# Reading a minibinder's interface with an AraC regulator

The target is an AraC transcriptional regulator from Pasteurellaceae: MIKSLDKLVQLAQVSGGINVQCHFQGEWLVQHQCQAAQAIVHIVVAGTGWLKLANETHYRPLKQGDIVLLSRSTSHQLSYHQQYNGVSLLPSIEQKGGIQIRKIHNGQGNELELFCACFHYEPQSELFSSLPDCLWLNLPNQVLQPVLSLLQLEIAQNETASQQVIDCLSTVLLIEILRRYLLQQPDDVGGVLRGIHDHRLNQLIQKILHAPEQDWSIEMMVKQSPISRAQLMRLFKQKIGQSPHAFVHKIRLQKAAQLLKHSANSVLAVALSVGFLSETHFSKAFKQLYGISPSAYRREH

The starting design is a minibinder of 78 residues: MSKFEQYEEEEKKYDELANKAADLFDELDKLTPGGVVSPEKYQEYVDINDEIDRVEKEYDRSYRRLKRLLMEIAEEEQ

This is the structural model for those sequences.
């Protein structure tokens, strides 16, 4: 499980982090609109509030220590009351380095203090497509408090390279959120995460993620797993939603995208390293998945 | 039709055959609770196994065609 998460996070090419600190008091409502290829995290530092997803009719309570991950930045609103019909309020904004401190003071009581993060990821990522739209959880104080303390210190000091430190700490939080969520063995994951939770597929998926360039024929997959050919085909369709071949093909292209961004290797060298035999075949498959050529992808990064 | 177009068409067929095989294996499992087929369902069991045999042979032929097309494409690039 942990080794698979490491590879999935690498393939997702996550960037960004905490960029907003919110202080709300009184009667307040805040709207958030979805944006493509983004995840939003709300971390409740203090107080209480309510959150409603745009596609739901009810509010869910927020309390200190709660964490909400919106894996595709689903539109939502935050409110002081579970039956609020009022107008969204504009916060006052103070910029402190890369962090916006947003405040709404509209009366007494109903306080909520948040850290908010925005993460960007590759839209073709197996990780985020396998997560539900909304994850709701708590982190243990032993994990959460040290990271929050370092974040608060870094925001207060606002020294050179402060945003890079905040982004690193934010990534630590994201990984801990994912670990905690996955250890709960959730029923609402799909795709590759559902496959990793299945004890019959777990080791095979780990081997494919580790070395997608190997010759992953159906015979080799059966040889490398405790399951029959029939079970393997059934489980890939039922759990992952892709044929065995299609899964390997997509992982190879995602690893190629990472190599194009983070190395100076030629397009041919990248293609060969992820298991393609032909640069031309690789370039067409890459463009079909990503919409642009490998060379163009490298230039945009 | 270029070799790349032939490969892409065969690749789609290969993936469809894998999914068809998965569906047939699911149906076979429903006919054999506990690994046993009832006498009333025996002909259906035989028919599904025959279809599985056809699909698996076609899957293996499709794989060989994919490998051949890849090797031809690689040779043309040399």
């Amino acid at each position: 499980m942990i080794k698979s998460l490491d590879k999935l996070v690498q393939l997702a090419q996550v960037s960004g982090g905490i960029n907003v600190q919110c202080h709300f008091q009184g009667e307040w409502l805040v709207q958030h609109q979805c944006q493509a290829a983004q995840a939003i995290v709300h971390i409740v530092v203090a107080g209480t509030g309510w959150l409603k997803l745009a596609n739901e009719t009810h509010y869910r309570p927020l309390k200190q220590g709660d964490i909400v991950l919106l894996s595709r930045s689903t539109s939502h609103q935050l409110s002081y009351h579970q039956q609020y019909n009022g107008v969204s309020l504009l916060p006052s904004i103070e910029q402190k380095g890369g962090i916006q401190i947003r405040k709404i003071h509209n009366g007494q009581g109903n306080e909520l203090e948040l850290f908010c993060a925005c993460f960007h990821y590759e839209p073709q990522s197996e990780l985020f497509s396998s997560l539900p739209d909304c994850l709701w959880l708590n982190l243990p104080n032993q994990v959460l408090q040290p990271v929050l303390s370092l974040l608060q210190l870094e925001i207060a000091q606002n020294e050179t390279a402060s945003q890079q430190v905040i982004d690193c700490l934010s990534t630590v939080l994201l990984i801990e959120i994912l670990r905690r969520y996955l250890l709960q063995q959730p029923d609402d994951v799909g795709g590759v995460l559902r496959g990793i939770h299945d004890h019959r597929l777990n080791q095979l998926i780990q081997k494919i993620l580790h070395a997608p360039e190997q010759d992953w024929s159906i015979e080799m997959m059966v040889k490398q797993s405790p399951i029959s050919r029939a079970q393997l085909m059934r489980l890939f369709k039922q759990k992952i939603g892709q044929s065995p071949h299609a899964f390997v093909h997509k992982i190879r292209l995602q690893k190629a995208a990472q190599l194009l961004k983070h190395s100076a290797n030629s397009v041919l060298a990248v293609a060969l390293s992820v298991g393609f035999l032909s640069e031309t075949h690789f370039s067409k498959a890459f463009k079909q998945l990503y919409g642009i050529s490998p060379s163009a992808y490298r230039r945009e990064h | 039709m270029s070799k790349f177009e032939q490969y892409e068409e065969e690749e789609k067929k290969y993936d469809e055959l894998a999914n068809k095989a998965a569906d047939l294996f699911d149906e076979l499992d429903k006919l054999t609770p506990g690994g046993v087929v009832s006498p009333e369902k025996y002909q259906e069991y035989v028919d599904i196994n025959d279809e599985i045999d056809r699909v698996e042979k076609e899957y293996d032929r499709s794989y060989r065609r994919l490998k051949r097309l890849l090797m031809e494409i690689a040779e043309e690039e040399q």

The site is mostly helical. One region presents the basic residues R229, R234 and K237 around the nonpolar A230 and M233, with D215, S217 and E219 on its flank. S243 and H245 form the middle, and a further patch runs from the L277–S278 loop into a helix bearing T280, H281 and K284. The binder lays two helices across this surface. Throughout, residues numbered above 200 are the target's, and those up to 78 are the binder's.

Every structure here, and every gain, loss or tie, is computed rather than measured. Each step makes several replacements in the incumbent, the best design so far.

## The basic patch and the S278 loop

Does E8->P + D26->E + D60->K + I73->E reduce the binder's predicted affinity? D26 forms a salt bridge with R234 and a hydrogen bond with Q238, while D60 pairs with R229 close to the acidic E219. E8 only grazes K284 and Q288, as I73 does S278.

Yes, predicted affinity falls sharply, and no reliable pose emerges. Proline may disrupt the first helix, and lysine may be repelled by R229, but we cannot separate their effects.

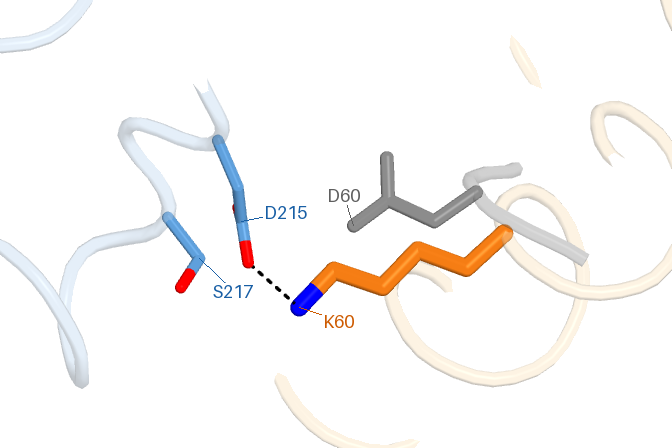
D60->K with the target's D215 and S217, showing the old side chain in gray, the new one in orange and target residues in blue. In every panel, a dashed line is a polar contact in that particular model; the text follows the consensus of the predictions, so the two can differ.

How is the computed favourability of binding affected by E8->Q + Y63->R + E77->F? E8 is at the margin, Y63 rests against S217, and E77 hydrogen-bonds to S278, T280 and the backbone of E279 and T280.

It goes down steeply, and the binder's placement becomes uncertain. A carboxylate suits the exposed backbone NH groups at the start of a helix. Phenylalanine cannot accept those bonds, which makes it a plausible culprit.

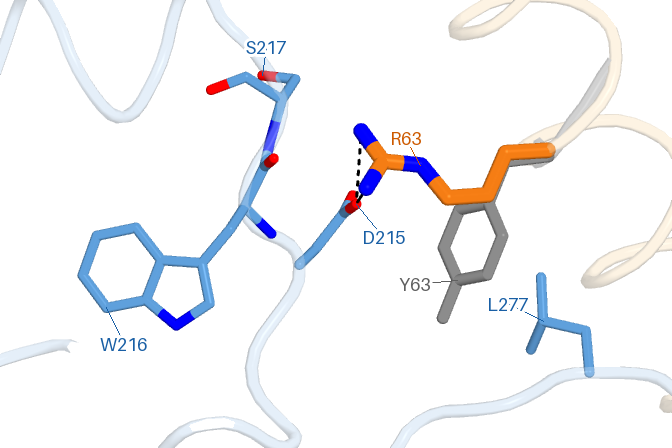
Y63->R with the target's D215, W216, S217 and L277.

Is the D15->Y + D26->N + A74->I variant predicted to be the better binder? D15 hydrogen-bonds to S243, D26 engages R234 and Q238, and A74 just brushes L277.

No, it is predicted to be far worse, with no dependable binding geometry. Tyrosine may be too bulky for the spot beside S243, though either companion could contribute. The starting design remains the incumbent.

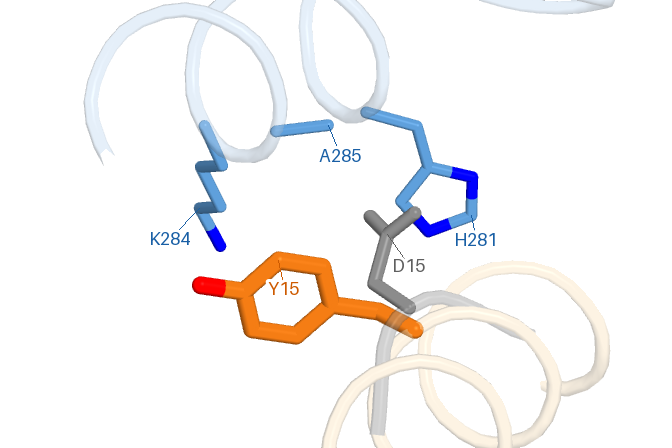
D15->Y with the target's H281, K284 and A285.

Does F25->Y + I73->M + E77->D reduce predicted affinity? F25 lies against A230 and R234, I73 hardly reaches S278, and E77 holds the stretch from S278 to T280.

No, predicted affinity increases, and all three replacements enter the incumbent. Y25 adds packing against M233, M73 reaches H281, and D77 keeps the hydrogen bonds with a shorter side chain. F4 loses its packing against T280, and L70 against H281. The new packing, or a less flexible acid, may outweigh those losses.

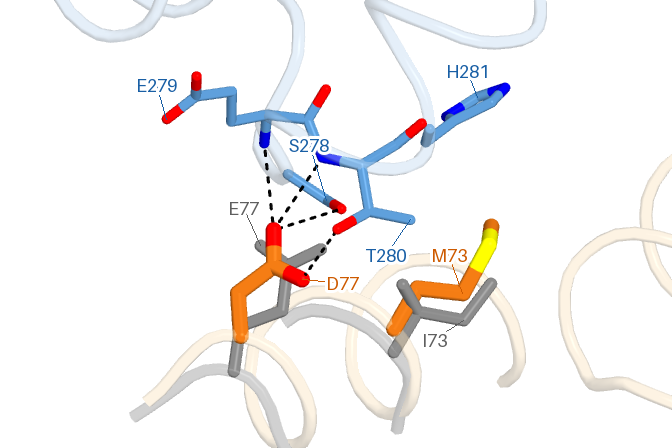
E77->D + I73->M with the target's S278, E279, T280 and H281.

## Around R229, R234 and K237

What happens to the computed favourability of binding with E8->Q + V36->K + E56->D + R64->A? In this incumbent E8 hydrogen-bonds to Q288 and E56 forms a salt bridge with R229. V36 and R64 have no lasting contact with the target.

It goes up, and all four are carried forward. Q8 keeps the bond to Q288, while K36 and A64 stay off the interface. D56 retains the salt bridge and adds packing and a backbone hydrogen bond with R229. The shorter acid probably allows a closer fit, although it is not tested alone.

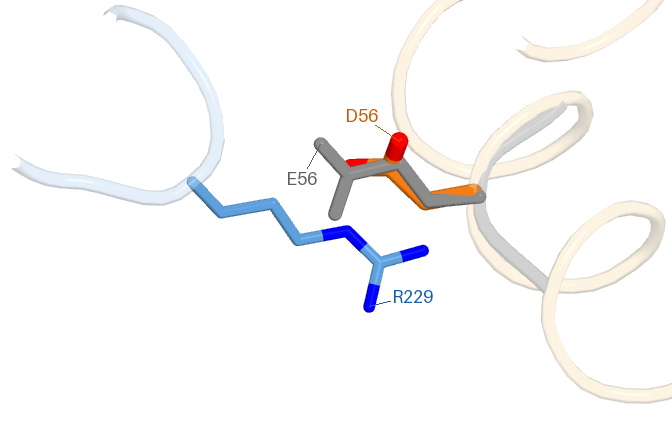
E56->D with the target's R229.

Is E9->A + D26->M + L70->E predicted to give the better binder? E9 has no steady partner, D26 bonds with R234 and Q238, and L70 only skims L277 and H281.

Yes, it is predicted better and becomes the incumbent. M26 lies against R234, K237 and Q238, while A9 and E70 add no contacts. N19 gains a hydrogen bond to K237, though D60 comes near the like-charged E219. Arginine and lysine have long hydrocarbon stems, and covering them with methionine may repay the lost salt bridge.

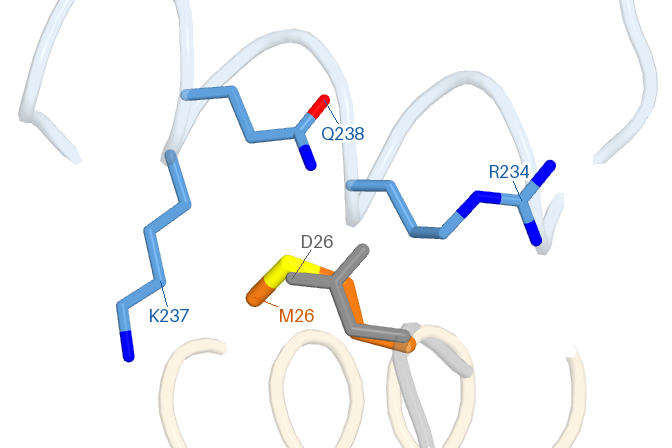
D26->M with the target's R234, K237 and Q238.

Does D56->E + K67->A + D77->E reduce predicted affinity? D56 fits against R229, K67 forms a salt bridge with D215, and D77 bonds to the S278–T280 stretch.

Yes, predicted affinity drops greatly. E56 keeps only its salt bridge, A67 lets go of D215, and N19 loses K237. E77 preserves its hydrogen bonds, so the contacts point more toward positions 56 and 67. Conserving a charge does not necessarily conserve the fit.

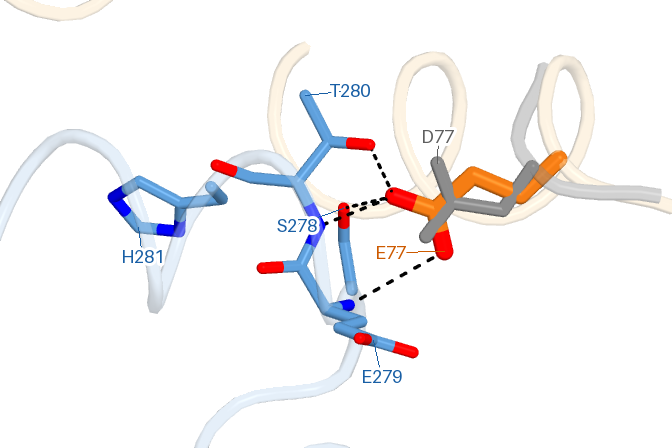
D77->E with the target's S278, E279, T280 and H281.

How does the modelled favourability of binding respond to A22->S + D23->N + Y63->I + M71->Q? A22 nestles against M233 and K237, and D23 pairs with K237. Y63 hydrogen-bonds to D215 and rests on S217, while M71 meets L277.

It goes down by a wide margin. S22 loses M233, N23 and I63 have no steady partners, and Q71 scarcely reaches L277. The binder's Y25, M26 and D56 also shed contacts, suggesting that several local losses together loosen both helices.

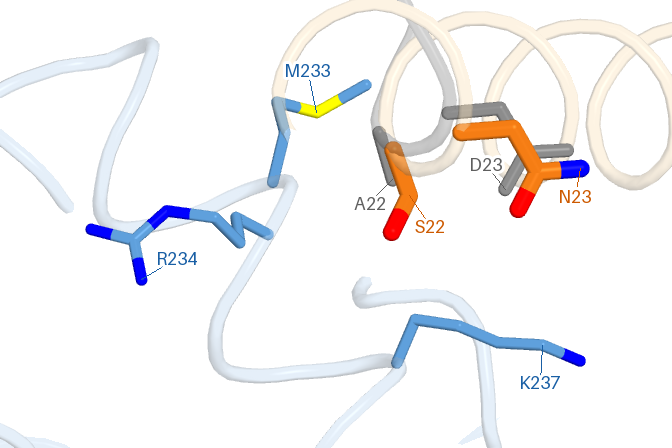
A22->S + D23->N with the target's M233, R234 and K237.

## Charged contacts along both helices

Is the F4->K + D23->N + D29->A + D77->L variant predicted to bind better? F4 sits against H281 and K284, D23 and D29 pair with K237 and R234 respectively, and D77 holds S278 through T280.

No, it is predicted to be much worse and cannot be placed with confidence. Three interacting acids disappear while a lysine arrives at a position that faced K284, so poor charge matching and lost hydrogen bonds are likely causes.

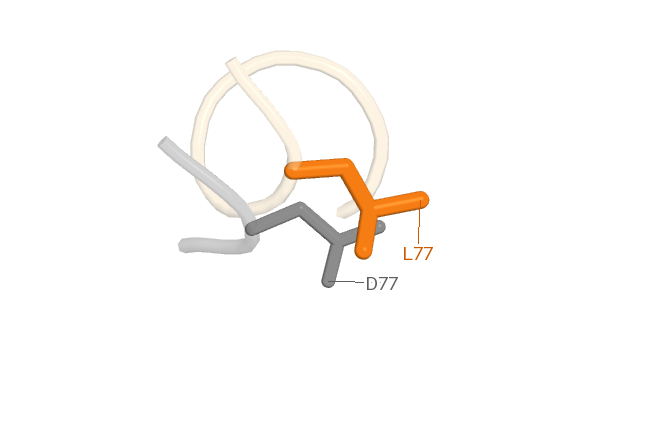
A close view of the binder's D77->L replacement.

Does E11->K + D56->M + D60->R lower the expected affinity? E11 touches and hydrogen-bonds to H245, while D56 and D60 both pair with R229.

Yes, expected affinity decreases sharply, leaving no trustworthy pose to inspect. R229 is offered methionine and another arginine in place of its acidic partners, which probably turns attraction into repulsion. The charge reversal beside H245 may add to the cost.

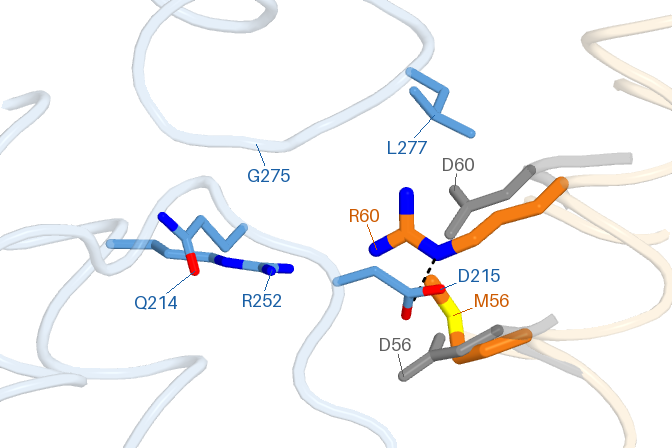
D60->R + D56->M with the target's Q214, D215, R252, G275 and L277.

How is the computed favourability of binding affected by Q8->H + Y25->E + E70->V? Q8 bonds to Q288, Y25 covers A230, M233 and R234, and E70 lightly brushes L277 and H281.

It goes down greatly, and the binder adopts a different pose. There E25 forms a salt bridge with K237, H8 has no steady contact, and V70 grazes L277. An acid probably suits the nonpolar A230–M233 surface poorly, despite the positive charges around it.

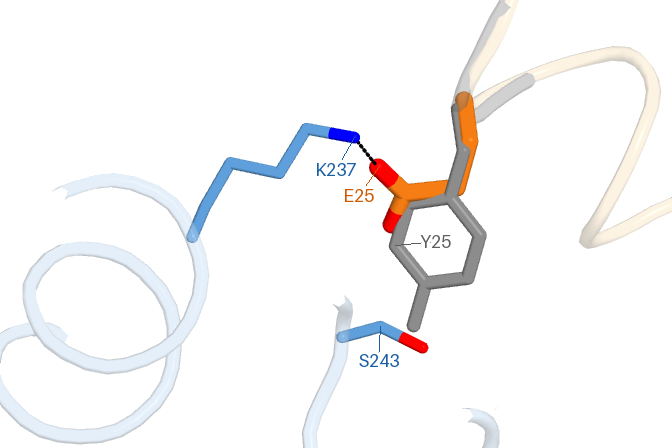
Y25->E with the target's K237 and S243.

Is D15->F + D56->Q + D60->W predicted to improve on the incumbent? D15 bonds to S243, and D56 and D60 share R229.

No, it is predicted to bind far worse, and its position on the target is unresolved. No positive charge is introduced here, so losing the acids, or crowding their sites with aromatic rings, may be damaging enough without repulsion.

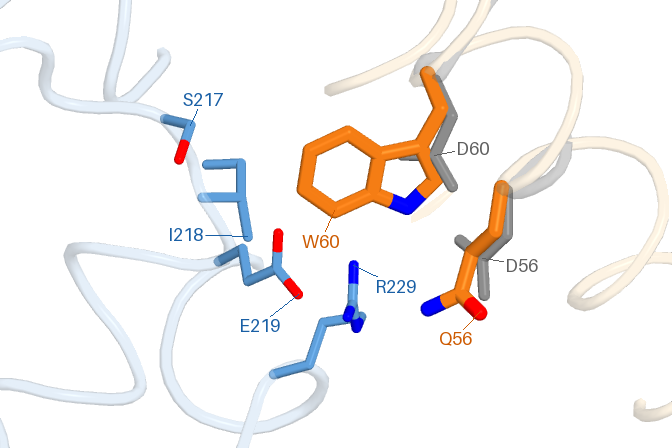
D60->W + D56->Q with the target's S217, I218, E219 and R229.

## The H281 helix and its neighbours

Does F4->E + N19->Q + Y25->V reduce predicted affinity? F4 leans on H281 and K284, N19 hydrogen-bonds to K237, and Y25 spans A230, M233 and R234.

No, predicted affinity seems about steady, and the incumbent stays. E4 hydrogen-bonds to H281 and still touches K284. Q19 touches K237 without the hydrogen bond, and Q8 loses its bond to Q288. V25 keeps A230 and R234 while the binder's A21 picks up M233, so gains may offset losses.

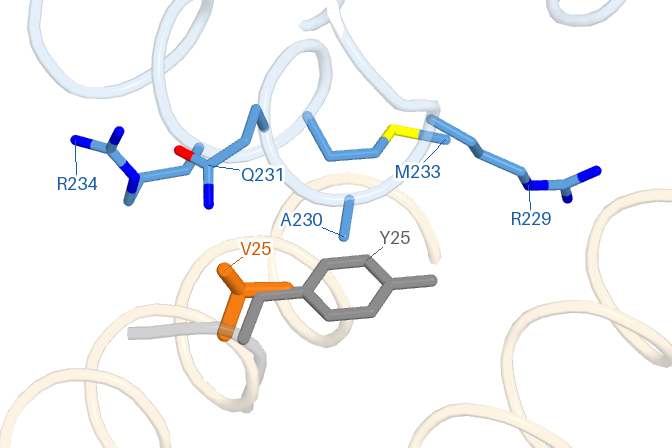
Y25->V with the target's R229, A230, Q231, M233 and R234.

What does D15->E + Y63->F + A74->G + D77->N do to the modelled favourability of binding? D15 bonds to S243, Y63 to D215, and D77 to the S278–T280 stretch, while A74 rests against L277.

It goes down a long way. E15 keeps its bond, but F63, lacking the hydroxyl, retains only packing against S217. N77 bonds only to T280, losing S278 and the backbone, and G74 makes only faint contact. A22 and D56 lose contacts too. The missing carboxylate and hydroxyl are likely contributors, as is glycine's tendency to destabilize helices.

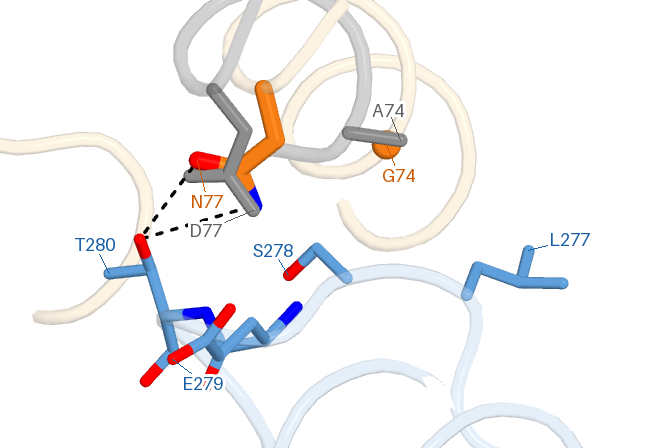
D77->N + A74->G with the target's L277, S278, E279 and T280.

Is the Q8->R + D56->N + E70->D variant predicted to be the better binder? Q8 bonds to Q288, D56 pairs closely with R229, and E70 sits at the fringe of L277 and H281.

No, it is predicted comparable and is not kept. R8 bonds to and lies against Q288, and D70 gains a hydrogen bond to H281. N56 gives up the salt bridge but still touches and hydrogen-bonds to R229. Short length may matter more than charge here while D60 remains, or the other replacements may compensate.

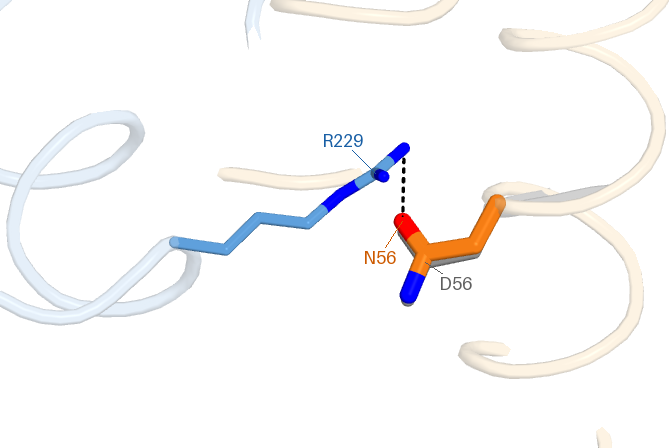
D56->N with the target's R229.

## The interface as a whole

The best design is the one made in the sixth step, predicted to bind far better than the start: MSKFEQYQAEEKKYDELANKAADLYMELDKLTPGGKVSPEKYQEYVDINDEIDRVDKEYDRSYARLKRLEMEMAEEDQ

It carries E8->Q + E9->A + F25->Y + D26->M + V36->K + E56->D + R64->A + L70->E + I73->M + E77->D.

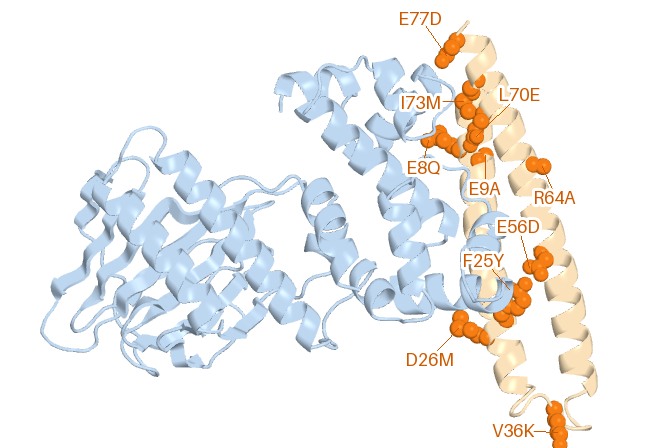
The whole final complex, with the target in pale blue, the binder in pale orange and side chains that differ from the start as orange spheres.

So what does this target want? Because replacements always come in groups, each preference is an inference. The predictions favor an acid at binder position 77 for the S278–T280 stretch, and a short polar residue at 56 with aspartate at 60 for R229. They favor uncharged packing at 22, 25 and 26 against A230, M233 and the stems of R234 and K237, bordered by the acids D23 and D29. The best model also keeps E11 at H245, D15 at S243, Y63 and K67 at D215, and nonpolar residues at 71, 73 and 74 against L277 and H281.

Positions 4, 8 and 70 appear to allow some variety. The predictions argue against basic or bulky residues facing R229, aromatic rings at 15, an acid at 25, a neutral residue at 77, and proline or glycine within the binder's helices.